Mutating a nanobody against a HigA family antidote protein

The starting design was a nanobody set against a largely helical patch of a bacterial addiction module antidote protein of the HigA family.

Target: MDIYNPCHPGEILREEYLKPLGLSVTEAALKLGITRKTLSAIINERSGISPVMALKPAKAFNTTPDLWTGMQSQYDLWQAKQTTKLDDVQIMYG

Starting nanobody: QVQLVESGGGLVQVGGSLRLSCVVSGSDFRLKPIGWYRQAPGKRREMVADILGSRYIRYAGSVKGRFTISRDNAKKTSYLQMNNVKPEDTGVYYCRLESSRSYWGQGTQVTVSS

Computed backbone of the complex, before any changes:
Amino acid sequence: MDIYNPCHPGEILREEYLKPLGLSVTEAALKLGITRKTLSAIINERSGISPVMALKPAKAFNTTPDLWTGMQSQYDLWQAKQTTKLDDVQIMYG
Amino acid sequence: QVQLVESGGGLVQVGGSLRLSCVVSGSDFRLKPIGWYRQAPGKRREMVADILGSRYIRYAGSVKGRFTISRDNAKKTSYLQMNNVKPEDTGVYYCRLESSRSYWGQGTQVTVSS
């Protein structure tokens, strides 16, 4: 799967869930069972979403946890592709 | 009962355009990602595009710049505008609604002729 330039999951949480639902950071953090500092770090894209964290918006917004872990994985892969040289890696199959 | 019905498939010439539609019934639609996947004979199903809102719009690298995904929440419908189609775009196109689980349509055939 080769997703072009995916968004950070924190942007998606902020822009596609919190804002349309009219939730403040304080209110959302309380309802997610996390600190305001933790939520702020995620939605300002300073921290990613761990598998444990992914369970929380999955429950709160009726999604699969895979939505959140998938977004994080795609984001990290894209970032790695932009900066990683593979010249020293040899094809061994295919 | 959740149902997804794709339409708009058919035969299209290389370089041409086609628009697919996916109508969702039996579920709320807002705040649920909806996407398009495709499968060519003998290959695994691959993601083409998905959308939640203005910030969550994703494309496979192979279709970026040629395909446009959109949604109309009032009609519970997603659209896939396919422009400048290539032979490798041939396949069955499925829509997928992401809720507490994935829901799939039955698919619509797209055939790109040279």

Numbering is sequential along each chain, not by an antibody scheme. CDR2 lay along the target's acidic Glu11, Glu15 and Glu16, while CDR1 met target Tyr17, Pro20, Leu21 and Leu67. CDR3 reached target Thr64, and the framework touched the target's N-terminus. All structures and binding outcomes here were computed, not measured. Each variant was built on the incumbent, the best design so far, and compared with it. Mutations are always in the binder.

1. Arginine 101 to lysine changed a CDR3 residue that only grazed target Thr64. Predicted stability was essentially unchanged, and the incumbent stayed. Lysine grazed the same residue, so this conservative swap probably had little to affect.

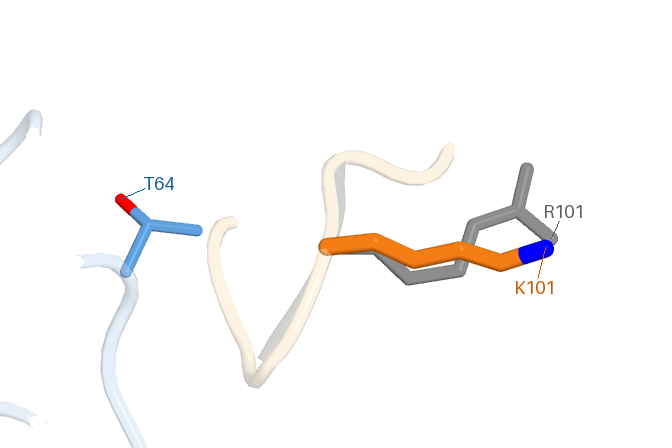
Arginine 101 to lysine beside target Thr64, with the old side chain gray, the new one orange and target residues blue. These views use one predicted model apiece and draw its polar contacts as dashes; the discussion ignores those that don't recur across predictions.

2. Serine 54 to phenylalanine altered a residue whose backbone hydrogen-bonded to target Glu16. It was predicted to destabilize the complex. The ring reached target Pro20, but binder Leu52 lost its packing and binder Arg30 its hydrogen bond, suggesting that the added bulk displaced its neighbors.

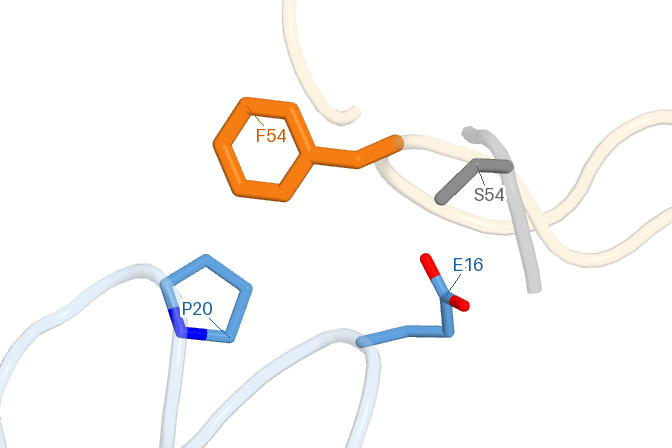
Serine 54 to phenylalanine near target Glu16 and Pro20, with the old binder laid onto the new pose.

3. This variant combined arginine 30 to glycine, arginine 55 to leucine, arginine 58 to glutamine and tyrosine 59 to histidine. The old residues had, respectively, hydrogen-bonded to target Pro20, formed salt bridges with Glu11 and Glu15, touched Ile3 and paired backbones with Tyr4. The set was predicted to destabilize the complex. Binder Gly30 and His59 made no steady contact, Leu55 traded salt bridges for packing, and Gln58 bonded to target Gln74. No single loss could be blamed.

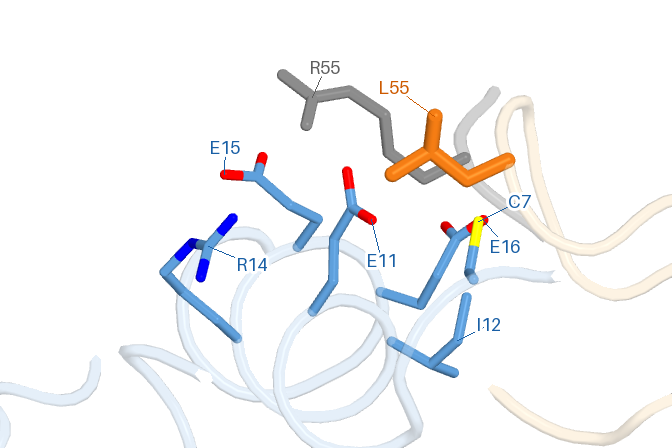
Arginine 55 to leucine near target Glu11, Arg14, Glu15 and Glu16.

4. Leucine 52 to valine shortened a side chain resting against target Glu16 and Tyr17. Strong destabilization was predicted, with no reliable pose. Valine is also hydrophobic, so leucine's reach and shape probably mattered.

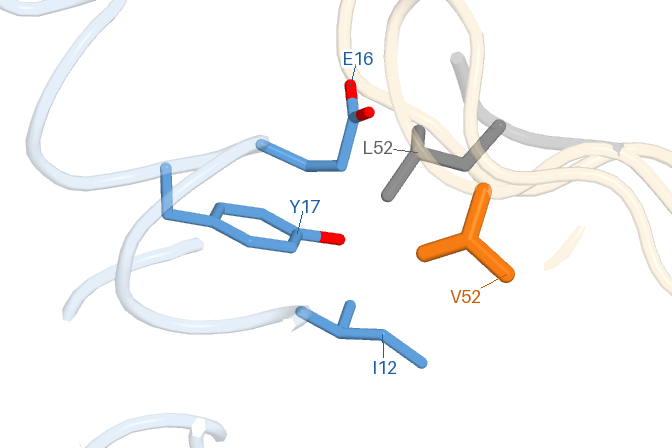
Leucine 52 to valine near target Ile12, Glu16 and Tyr17.

5. Leucine 52 to serine put a small polar group at that same contact. This was predicted to destabilize the complex severely, leaving its pose uncertain. Like valine, serine presumably could not fill the space.

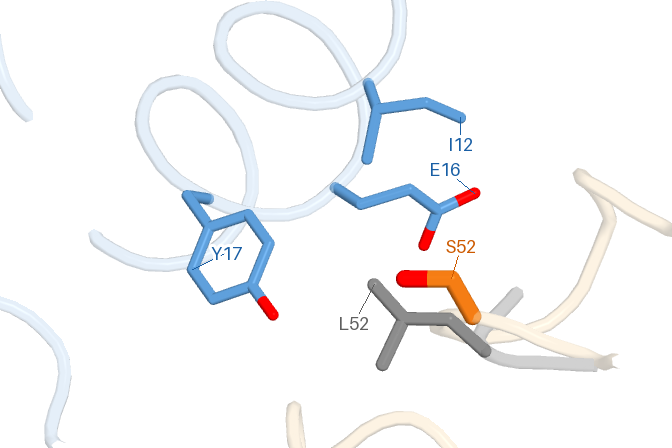
Leucine 52 to serine near target Ile12, Glu16 and Tyr17.

6. Next came leucine 31 to valine, lysine 32 to serine, tyrosine 56 to serine and glutamate 98 to isoleucine. Leu31 had contacted target Tyr17 and Leu21, and Tyr56 had lain against target Ile12, Glu16, Leu67 and Met71; the others were marginal. The combination was predicted to destabilize the complex greatly. No dependable pose emerged, plausibly because both packing side chains shrank.

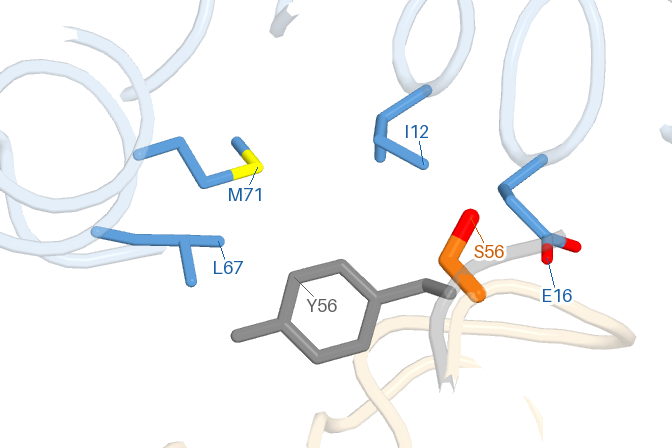
Tyrosine 56 to serine near target Ile12, Glu16, Leu67 and Met71, with the variant laid onto the earlier pose.

7. Tyrosine 56 to tryptophan enlarged the ring in that same site. It was predicted to destabilize the complex. Tryptophan kept target Ile12 and Met71 but lost Leu67 and Glu16, including the backbone hydrogen bond. The site seemed to fit tyrosine's particular shape.

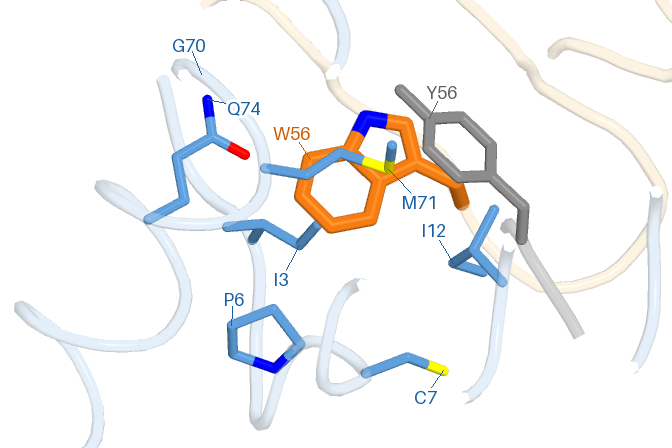
Tyrosine 56 to tryptophan near target Ile12, Met71 and Gln74.

8. Leucine 31 to phenylalanine, leucine 52 to arginine, arginine 55 to serine and tyrosine 56 to isoleucine together changed contacts with target Tyr17, Leu21, Met71 and the glutamates. Predicted stability fell sharply, and the binder could not be placed reliably. Replacing binder Leu52 and Tyr56, each sensitive alone, was a likely cause.

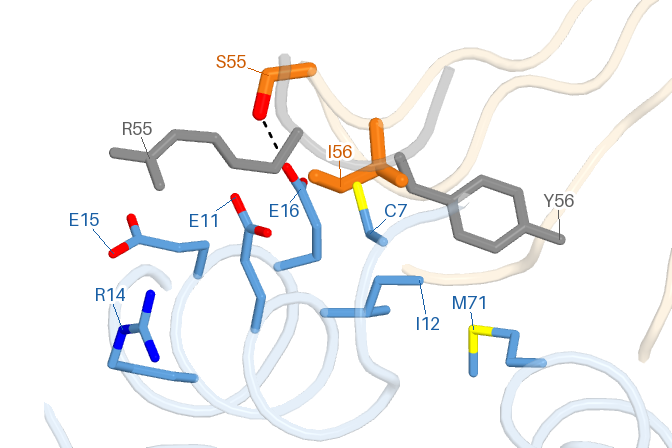
Tyrosine 56 to isoleucine and arginine 55 to serine near target Glu11, Ile12, Glu15 and Glu16.

9. This variant carried leucine 52 to histidine, arginine 55 to histidine, serine 99 to leucine and arginine 101 to glutamine. The first pair had contacted the target's acidic helix, the second pair its Thr64. It was predicted to destabilize the complex heavily and had no trustworthy pose. Losing binder Leu52 may have been enough.

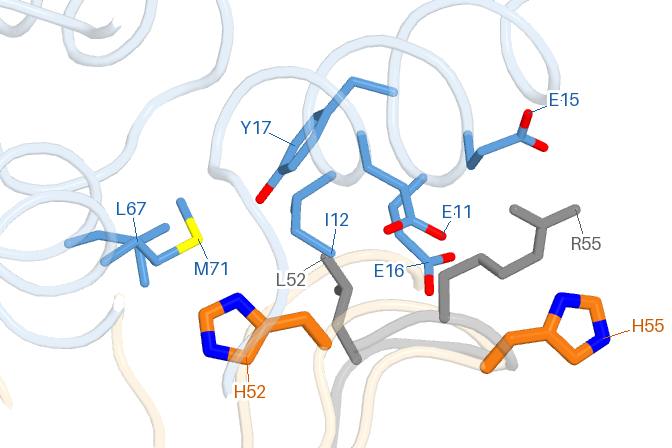
Arginine 55 and leucine 52, each to histidine, near target Glu15, Glu16 and Tyr17, with the variant laid onto the earlier pose.

10. Leucine 31 to tryptophan enlarged a residue that touched target Leu21 and bonded through its backbone to Tyr17. It was predicted to stabilize the complex and became the incumbent. Tryptophan kept that bond and spread across target Tyr17, Pro20 and Leu21. Covering this hydrophobic patch apparently outweighed the hydrogen bonds lost at binder Arg30 and Tyr59.

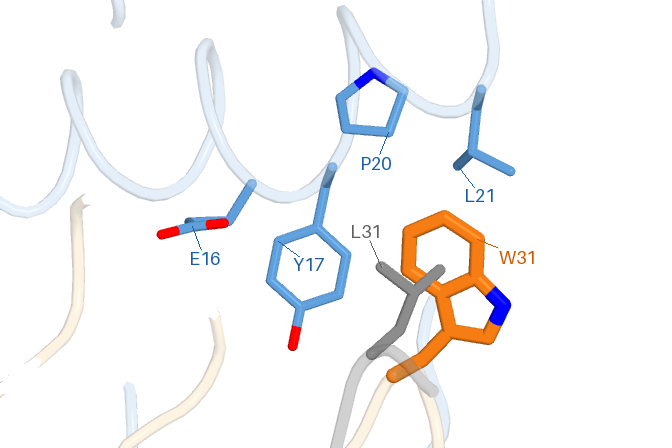
Leucine 31 to tryptophan near target Tyr17, Pro20 and Leu21.

11. Glycine 53 to leucine, serine 54 to arginine, arginine 55 to leucine and serine 100 to alanine came together. Gly53 had brushed target Glu16, Ser54 had bonded to it, Arg55 had paired with Glu11 and Glu15, and Ser100 had skimmed the target's Asn62 loop. The set was predicted to stabilize the complex and was carried forward. Binder Arg54 took over the Glu15 salt bridge, both leucines lay against the acidic helix, and Ala100 paired backbones with target Asn62. Moving the charge may have eased repulsion from target Arg14 while allowing more packing, but no mutation was isolated.

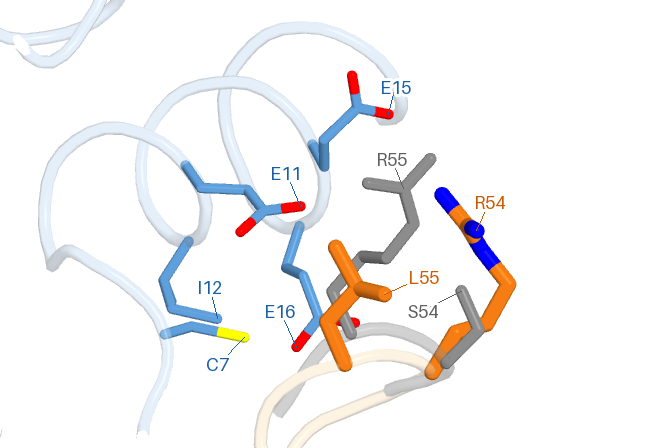
Arginine 55 to leucine and serine 54 to arginine near target Glu11, Glu15 and Glu16.

12. The mutations here were lysine 32 to arginine, leucine 53 to glutamine, tyrosine 56 to histidine and serine 99 to alanine. Lys32 and Ser99 had contacted target Asn62, Leu53 had met Glu16, and Tyr56 had covered Leu67 and Met71. The variant was predicted to destabilize the complex markedly. Binder Arg32 bonded to the backbone of target Phe61 and Asn62, while His56 bonded to Glu11 and Glu16 but left Leu67 and Met71. Binder Trp31 and Leu52 also lost packing against target Tyr17. New polar contacts apparently could not replace hydrophobic ones.

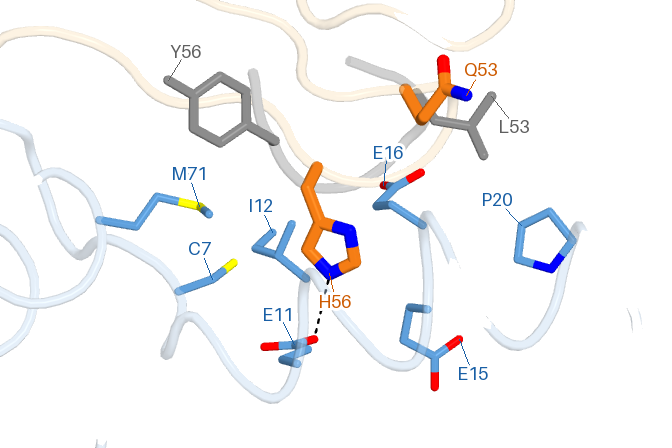
Tyrosine 56 to histidine and leucine 53 to glutamine near target Glu11, Glu15 and Glu16.

13. Leucine 55 to glycine and tyrosine 56 to tryptophan changed contacts with the target's glutamates, Leu67 and Met71, while glutamate 98 to histidine and serine 99 to tyrosine changed residues bonded to target Thr64 and Asn62. A large destabilization was predicted, without a credible pose. Tryptophan at 56 had already fared poorly alone and may have contributed.

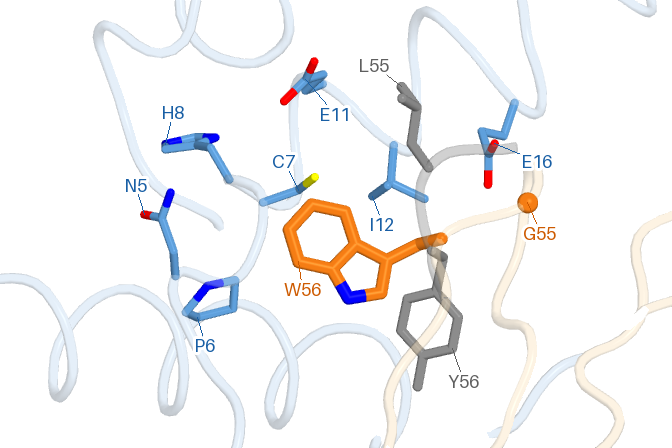
Tyrosine 56 to tryptophan and leucine 55 to glycine near target Glu11, Ile12 and Glu16, with the variant laid onto the earlier pose.

14. This variant joined arginine 30 to tyrosine, lysine 32 to arginine, leucine 55 to valine and arginine 58 to tyrosine. The old residues had, in order, grazed target Pro20 and touched Asn62, the glutamates and the N-terminus. It was predicted to destabilize the complex badly. With the pose unresolved, contacts offered no explanation.

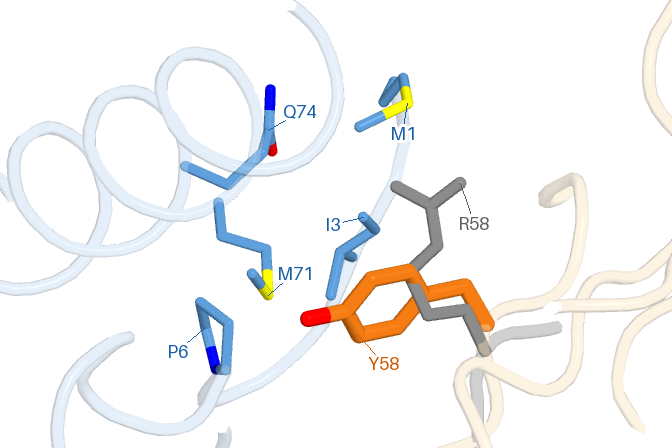
Arginine 58 to tyrosine near target Met1, Ile3 and Gln74.

15. Lysine 32 to glutamine removed a charge resting against target Asn62. It was predicted to stabilize the complex and became the incumbent. Glutamine hydrogen-bonded to the backbone of target Phe61, although binder Glu98 and Ser99 lost their bonds. A neutral amide may suit this loop, but arginine had also reached that backbone in a losing combination, so the bond was no guarantee.

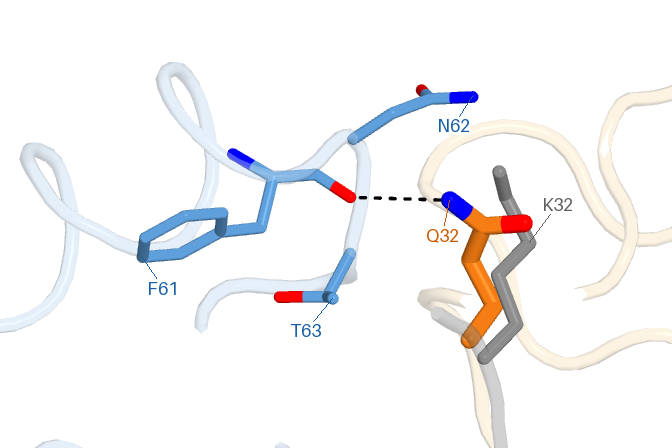
Lysine 32 to glutamine near target Phe61, Asn62 and Thr63.

16. Glutamine 32 to histidine, leucine 52 to histidine, glutamate 98 to leucine and serine 99 to glutamine changed the bond to target Phe61, the packing on Glu16 and Tyr17, and faint contacts around Thr64. The complex was predicted to be far less stable, with no settled pose, as in every other variant lacking binder Leu52.

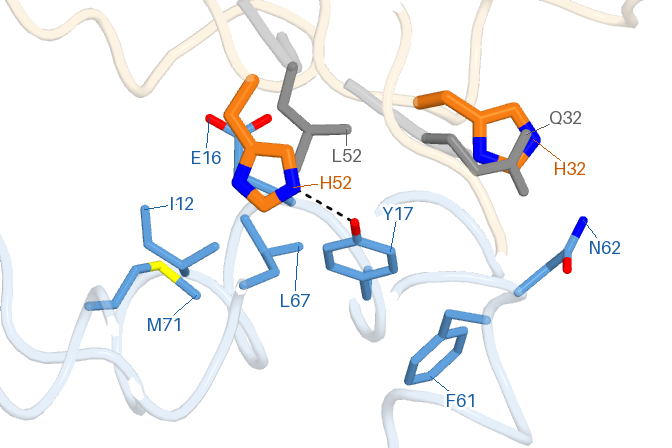
Leucine 52 and glutamine 32, each to histidine, near target Glu16, Tyr17 and Phe61.

17. Glutamine 32 to glycine accompanied leucine 53 to glycine, arginine 54 to serine and leucine 55 to arginine, which restored the original CDR2. The replaced residues had contacted target Phe61 and the acidic helix. This was predicted to destabilize the complex strongly. Binder Arg55 regained its salt bridges, but Gly32 had no steady contact, Trp31 lost target Pro20, and Tyr56 lost Leu67 and Glu16. The salt bridges seemingly could not offset those losses.

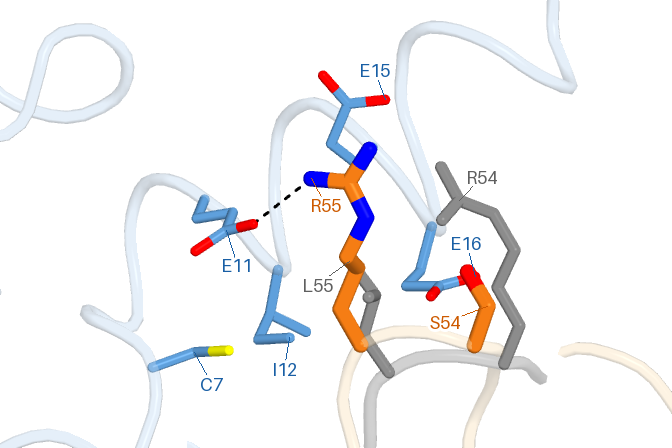
Leucine 55 to arginine and arginine 54 to serine near target Glu11, Glu15 and Glu16.

The best design was variant 15, which also carried the mutations from variants 10 and 11. It had a confidently modelled interface and was predicted to form a far more stable complex than the start.

Final nanobody: QVQLVESGGGLVQVGGSLRLSCVVSGSDFRWQPIGWYRQAPGKRREMVADILLRLYIRYAGSVKGRFTISRDNAKKTSYLQMNNVKPEDTGVYYCRLESARSYWGQGTQVTVSS

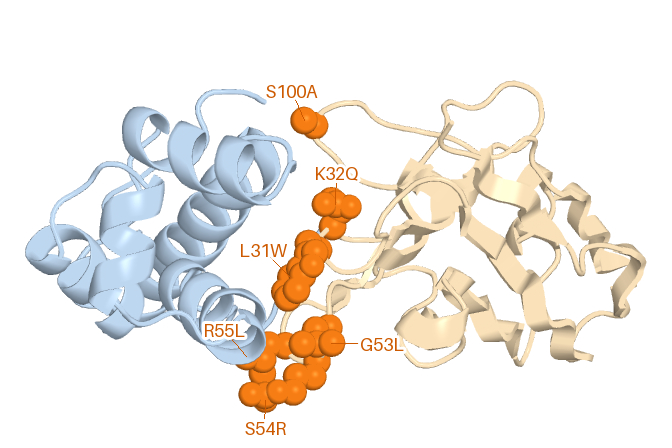
The final complex, with the target pale blue, the binder pale orange and side chains differing from the start as orange spheres.

The predictions favored a hydrophobic core: binder Trp31 over target Tyr17, Pro20 and Leu21, Leu52 against Glu16 and Tyr17, and Tyr56 against Leu67 and Met71. Along the acidic helix they favored, as a group, binder Leu53 and Leu55 for packing and Arg54 opposite target Glu15, with CDR2 backbone bonds to Glu16. At the target's Phe61 and Asn62, they favored a neutral hydrogen-bonding Gln32, with Ala100 supported only in combination. They argued against shrinking Leu52, replacing Tyr56, putting phenylalanine at 54, or giving up hydrophobic packing for extra polar contacts.